# Tuning a minibinder against a RelE/ParE family toxin

The target is a type II toxin-antitoxin system RelE/ParE family toxin from Corynebacterium, possibly just one domain of it.

Target sequence: MAGGFMYRNQIRWYAPGGESDPVSKREFKALSKEGQGALGAKLKRLAKAEIGVQDLRHIRGELYEVRVQVGGNHYRAMLIQDSPVHYIIL

Starting binder, 78 residues: SIEAVLRRLAREVRELPLEEFNRVFSEAVEAADPAERWAILLLAYELHKERFGHPGPYVNFPPDGSDDSRVIEDPPPQ

A model of the two together, with the target as the first chain:
């Protein structure tokens, strides 16, 4: 149903060795279900361009931080904006 | 320290060809503490672009929650 056109930005895990199950994906899947849900939802908003880098914490250069809070717990992901439409999760 | 690890990796890969460069970083990423792994990946990204002109391969994060394990070499067309 939904394709790349409905999502204006591509979100991807970095796989520098060509691995199909990158460590960053495994780390995300190891978060609590609440953390995965909240962080995943914010990444989905980024993919839809409902938010942009102006809504993220800028760390340096192309590096940004996506942060969410569920109750008293904080979850974060480090992202690189590789292009205006491409984000790489580290 | 993570700074020492990063400095050593940058030195180690300095003159390596692409395949060996990637292997060194893949091994370092697998061995890294989860809290510090992103720093190693960032170094890999920066050095990969500097030396080889592109960031390297990816796996999709599908926003609809589906699982996609395909390895993608190209950046998105748009």
């Amino acid at each position: 149903m939904a394709g790349g056109f409905m999502y204006r930005n591509q979100i991807r895990w970095y796989a520098p060795g060509g691995e199909s199950d990158p460590v960053s994906k495994r780390e995300f899947k190891a978060l609590s279900k609440e953390g995965q849900g909240a962080l995943g939802a914010k990444l989905k908003r980024l993919a839809k361009a409902e938010i942009g880098v102006q809504d993220l914490r800028h760390i340096r250069g192309e590096l940004y931080e996506v942060r969410v809070q569920v109750g008293g717990n904080h979850y974060r992901a480090m992202l690189i904006q590789d292009s205006p439409v491409h984000y790489i999760i580290l | 320290s993570i700074e020492a690890v990063l400095r050593r990796l940058a030195r180690e890969v300095r003159e390596l060809p692409l395949e060996e460069f990637n292997r060194v970083f893949s091994e370092a990423v697998e061995a890294a503490d989860p809290a510090e792994r992103w720093a190693i990946l960032l170094l890999a990204y920066e050095l990969h672009k500097e030396r080889f002109g592109h960031p390297g391969p990816y796996v999709n994060f599908p926003p609809d929650g589906s699982d996609d394990s395909r390895v993608i070499e190209d950046p998105p067309p748009q």

In the starting model, the binder's third helix lies on a largely hydrophobic target surface that includes Y14, L63, I80 and L90. Binder residues 57 to 61 run alongside target I11 to A15, pairing backbone to backbone, and the tail extends past target K25 and R12.

Every structure here is computed, and every gain, loss or tie is an estimate rather than a measurement. Each round is compared with the parent sequence, the best design so far.

## Round 1: P34R, L42I, Y45L and D67Y

Together, these mutations are predicted to diminish binding. R34 gains a salt bridge to target E27, and I42 shifts from target I80 to L63 and L90. L45 gives up the tyrosine's hydrogen bond to target D82, while Y67 loses the salt bridge to target K25. The polar losses may outweigh the gain, but no single mutation can be blamed. The parent stays.

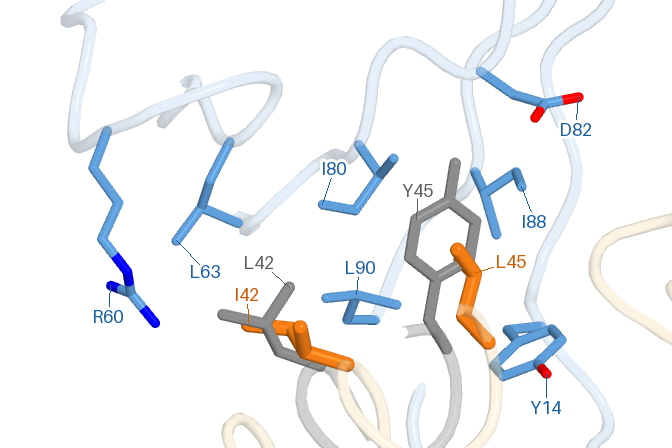
Y45L and L42I near target Y14, L63, I80, D82 and L90, with old side chains gray, new ones orange and target residues blue. In every panel, a dashed line is a polar contact in that particular model; some don't hold up in repeat predictions, and the text doesn't count them.

## Round 2: S69N

S69N ranks about level with the parent and is not kept. This loop serine only grazes target S20, whereas asparagine hydrogen-bonds to target K25. Such a bond probably earns little where water can satisfy both partners.

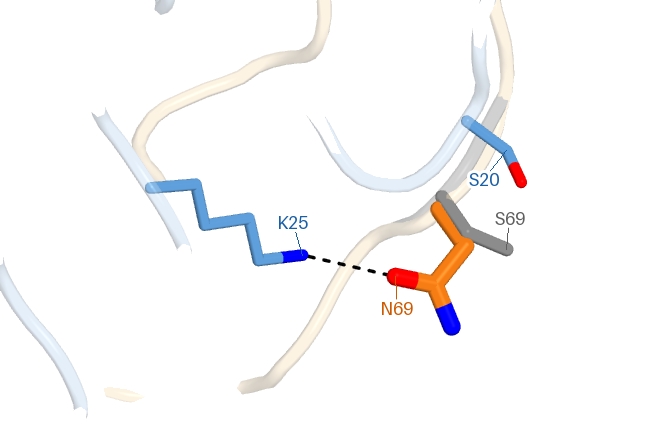
S69N beside target S20 and K25.

## Round 3: L41I, F61I, D67P and D68F

With these mutations the modelled interaction gets much weaker, and they are discarded. The binder shifts on the target. F61 had packed among target I11, W13, F28, L43 and I89 and bonded to the I11 backbone; I61 holds none of these contacts. Helix residue I41 loses target P16, and P67 trades the bridge to target K25 for packing on Y7. F68 now reaches target L43. Disrupted backbone pairing is a plausible cause, though the mutations cannot be separated.

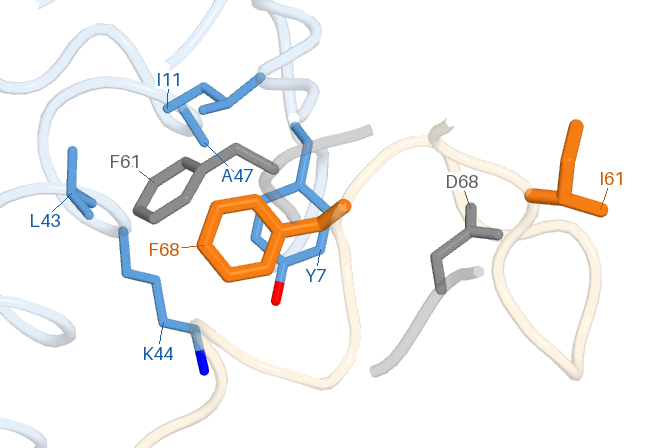
F61I and D68F near target Y7, I11 and L43, with the old binder overlaid on the new pose.

## Round 4: F61Y

F61Y leaves predicted binding essentially unchanged, so the parent stands. Tyrosine keeps the backbone bond to target I11 and most of the packing, although contact with target F28 goes. The site seems to tolerate a hydroxyl without rewarding it.

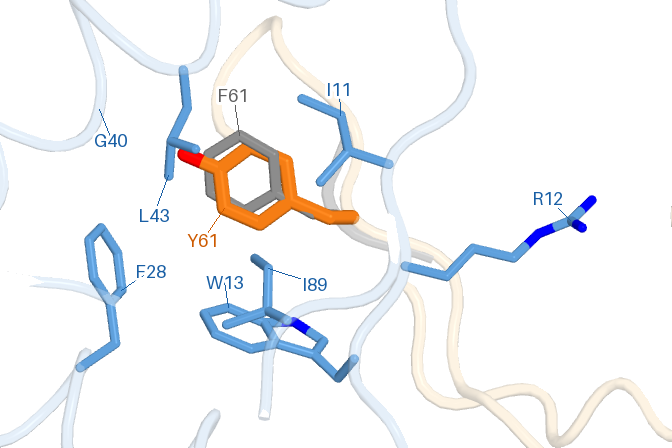
F61Y among target I11, W13, F28, L43 and I89.

## Round 5: Y45L

Y45L alone ties with the parent and is not adopted. Leucine loses the hydrogen bond to target D82 but still covers target Y14, I80 and I88, and gains a backbone hydrogen bond with Y14. Hydrophobic coverage appears sufficient here, and this mutation by itself does not explain round 1.

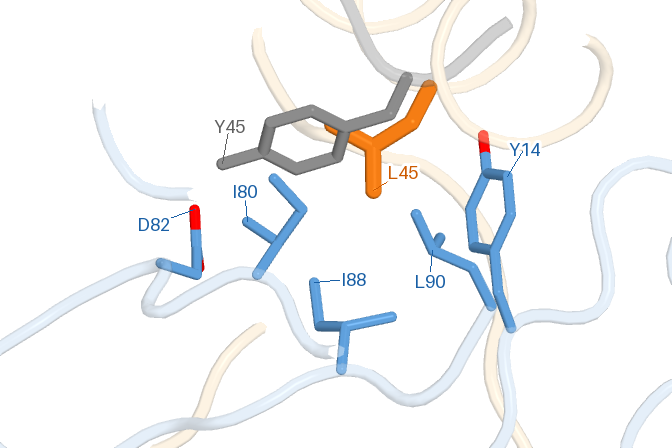
Y45L against target Y14, I80, D82 and I88.

## Round 6: R37L

The modelled interaction holds steady with R37L, which is set aside. This helix position loses its salt bridge to target E27 and its hydrogen bond to the target L90 backbone, yet still packs on target V23 and S24. Binder P34 also settles against target E27, so packing may compensate.

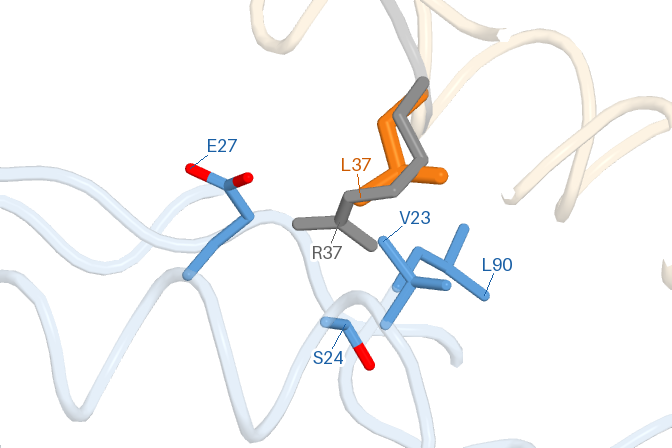
R37L near target V23, S24, E27 and L90.

## Round 7: A35L

A35L makes no appreciable difference to the ranking, and the parent remains. Neither side chain at this third-helix position makes lasting contact with the target, so the extra bulk has no evident partner.

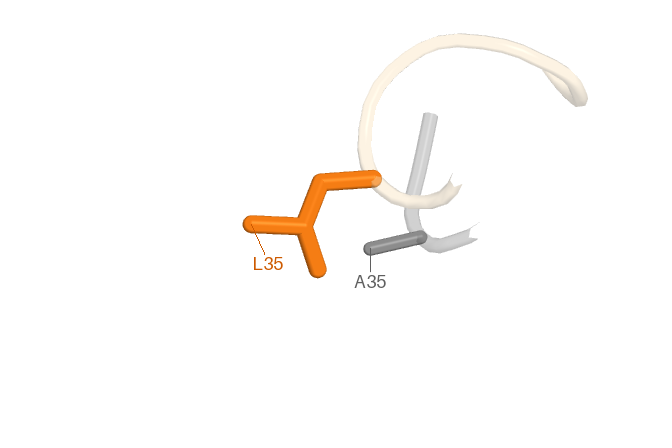
A35L, with no target residue near enough to draw.

## Round 8: N22Q

N22Q is predicted to boost binding and becomes the new parent sequence. Asparagine in the second helix only brushes target P16. Glutamine, longer by a methylene, packs on target P16 and G17, so added reach is the likely benefit. Elsewhere, binder Y58 picks up target Y14, while binder K49 loses its bridge to target D82.

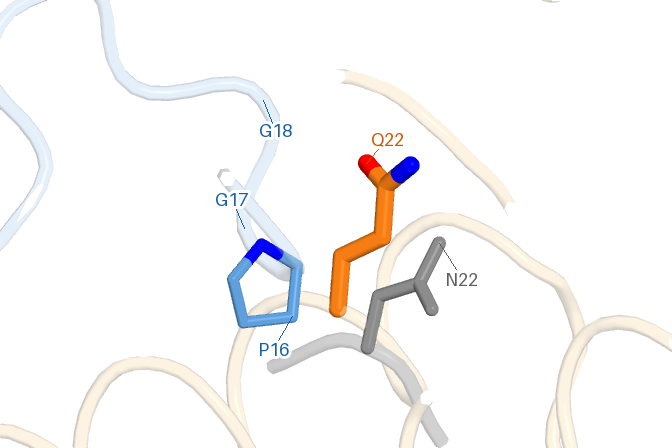
N22Q beside target P16, G17 and G18.

## Round 9: A35G

A35G ranks alongside the new parent and is left behind. Position 35 again stays clear of the target. Glycine generally destabilizes helices, but no penalty shows here.

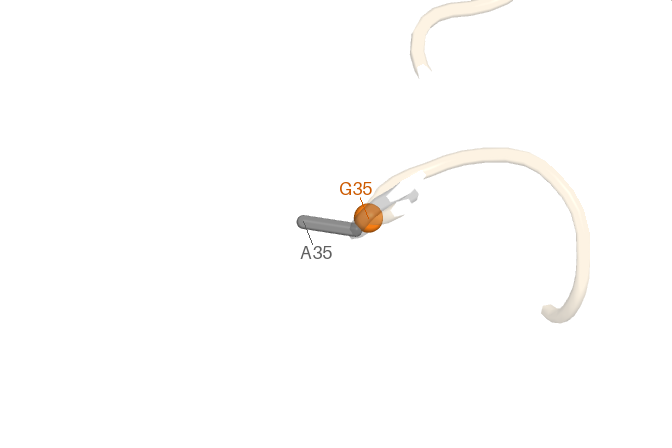
A35G, with no target residue within drawing range.

## Round 10: S69N

On the Q22 parent, S69N has no clear effect on predicted binding and is not retained. Asparagine again turns a glancing contact into a hydrogen bond with target K25, apparently for little return.

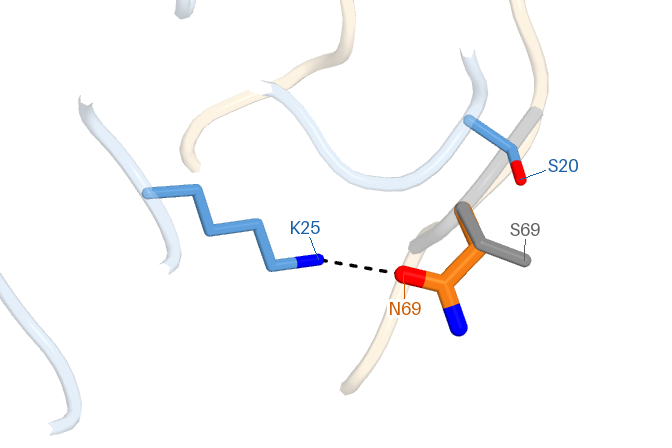
S69N next to target S20 and K25.

## Round 11: E46I, P57F, N60D and D67N

This combination ranks lower, so the parent is kept. Position 46 stays off the target, and F57 preserves the backbone bond to target A15. On the binder strand, D60 loses the hydrogen bonds to target Q10 and R12, even though its charge would seem to suit arginine. N67 cannot form the salt bridge to target K25. These polar losses are plausible causes, but neither is isolated.

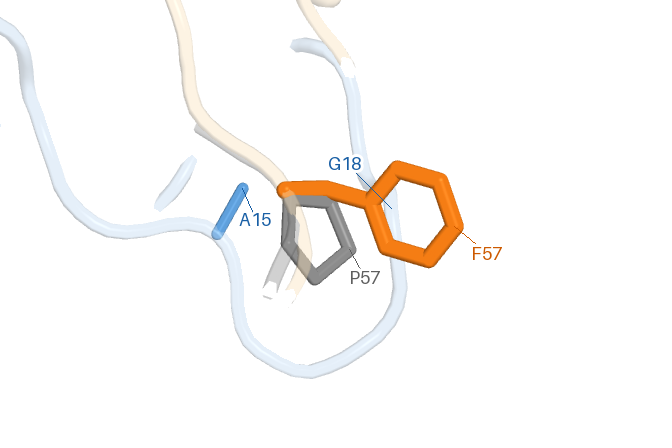
P57F beside target A15 and G18.

## Round 12: F61L

With F61L, predicted binding stays about the same, and the parent is unchanged. Leucine no longer reaches target L43 and I89, but keeps the backbone bond to target I11 and the packing on I11 and W13. The ring's deeper contacts appear dispensable.

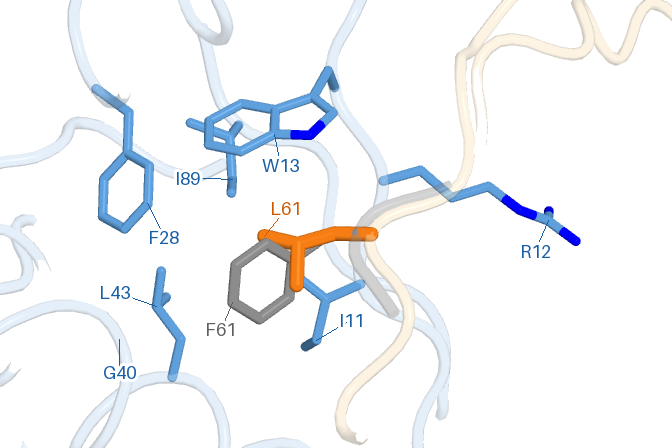
F61L near target I11, W13, L43 and I89.

## Round 13: H48R, Y58R, F61Y and P63A

The set ranks roughly equal to the parent and is not carried forward. R48 only skims the target. R58 brings positive charge close to target R12, yet still packs on target R12, H86 and I88. Y61 keeps its backbone bond, while the smaller A63 retains target Y7 but loses K44 and A47. Binder K49 regains its bridge to target D82 as binder D67 loses its own to K25, so opposing effects may cancel.

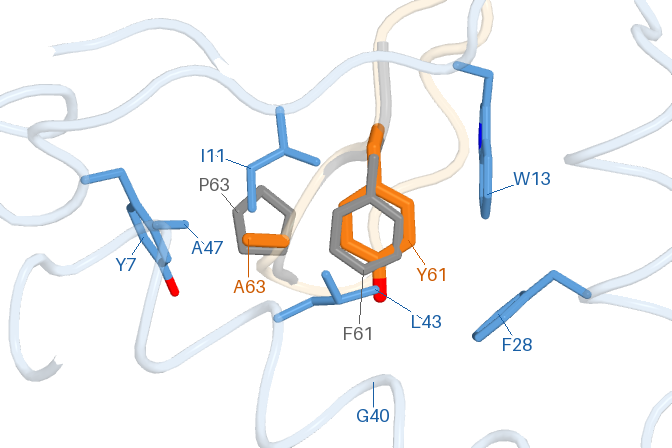
F61Y and P63A near target Y7, I11, W13, L43 and A47.

## Round 14: F25M, P34R, P57E and Y58F

These mutations neither strengthen nor weaken the modelled interaction noticeably, and none is kept. M25 has no lasting target contact, and R34 merely grazes target E27. E57 maintains the backbone bond to target A15, which needs no particular side chain. F58 makes the same packing contacts as tyrosine, suggesting that the hydroxyl is optional.

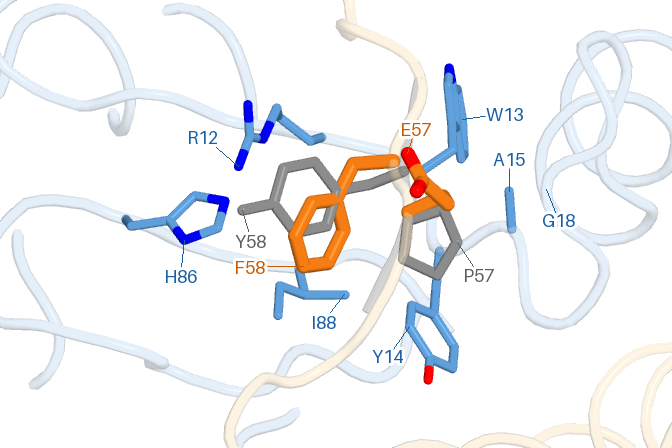
Y58F and P57E near target R12, Y14, A15, G18, H86 and I88.

## Round 15: D33P, F61L, S69N and E73T

The modelled interaction gets stronger with this group, which becomes the parent sequence. The contacts do not explain why. L61 packs on less of the target than phenylalanine did, N69 only brushes target S20 and K25, and loop positions 33 and 73 stay off the target. F61L and S69N were each neutral alone, which points to D33P, E73T or the combination. Proline might stiffen the loop before the third helix, but that is conjecture.

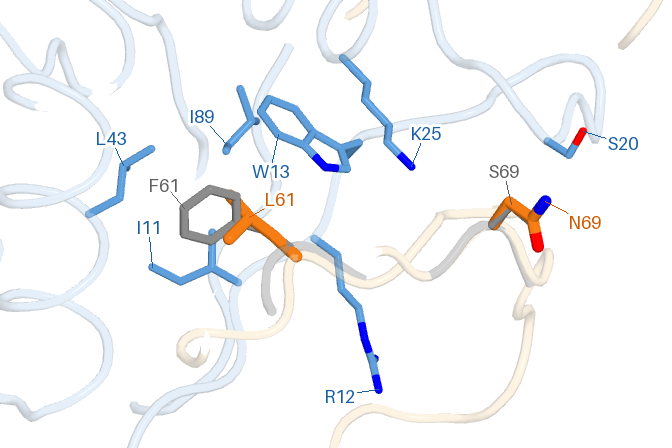
F61L and S69N near target I11, W13, S20 and K25.

## Round 16: P75K

P75K comes out about even in rank and is not taken up. The tail proline makes only a glancing contact with target R12, and lysine makes no lasting one, so there is probably little to lose.

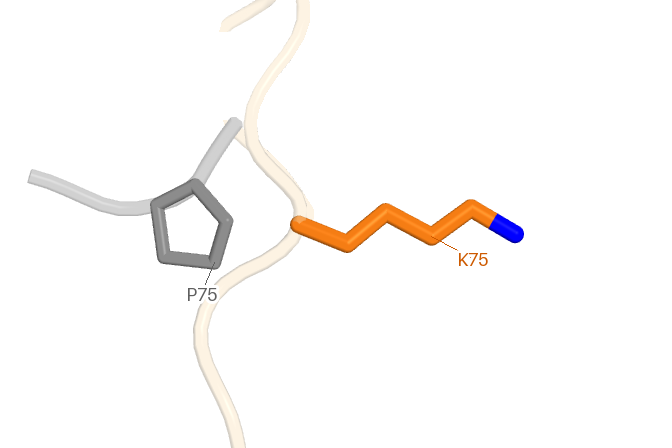
P75K, with the old binder overlaid on the new pose and no target residue near enough to draw.

## Round 17: L61S

Predicted binding is much the same after L61S, and leucine stays. Even serine keeps the backbone bond to target I11 and contact with I11 and W13. Backbone placement seems to matter more here than side-chain size.

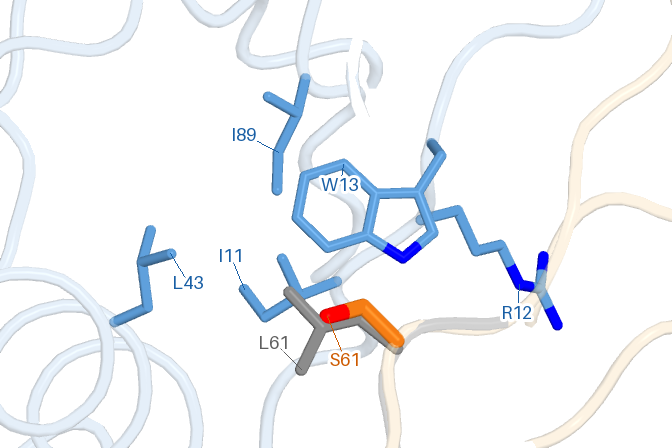
L61S near target I11, W13, L43 and I89.

## The final design

The best design comes from round 15 and carries N22Q, D33P, F61L, S69N and E73T. It ranks far higher than the start, with a confidently predicted interface.

Final sequence: SIEAVLRRLAREVRELPLEEFQRVFSEAVEAAPPAERWAILLLAYELHKERFGHPGPYVNLPPDGSDDNRVITDPPPQ

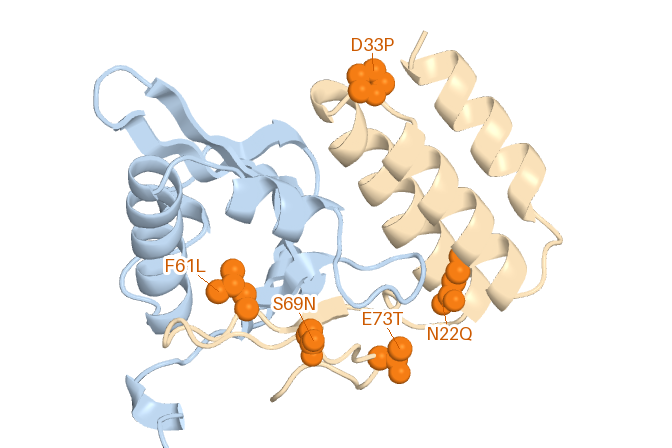
The whole final complex, with the target pale blue, the binder pale orange and side chains that differ from the start as orange spheres.

## What this target wants from a binder

The predictions favor backbone pairing of binder positions 57, 59 and 61 with target A15, W13 and I11. Side chains can vary: position 61 accepts phenylalanine, tyrosine, leucine or serine when the pairing survives.

Alongside, the models keep hydrophobic helix residues W38, L41, L42 and Y45 over target Y14, L63, M78, I80, I88 and L90, with leucine also adequate at 45. Binder V29 and E30 meet target V23 and R26, though neither was varied. Binder position 58 needs enough bulk to cover target H86 and I88. Glutamine at binder 22, reaching target P16 and G17, is the only mutation predicted to help by itself. P33 and T73 are worth retaining as part of a favored group.

The predictions argue against combinations that displace the paired backbone. Binder N60 and D67, facing target R12 and K25, are prudent to keep, with a caveat: every set that ranked lower replaced D67, yet its salt bridge also vanished in neutral rounds. Bulk at binder 35 and an extra hydrogen bond from binder 69 bring no predicted gain on their own.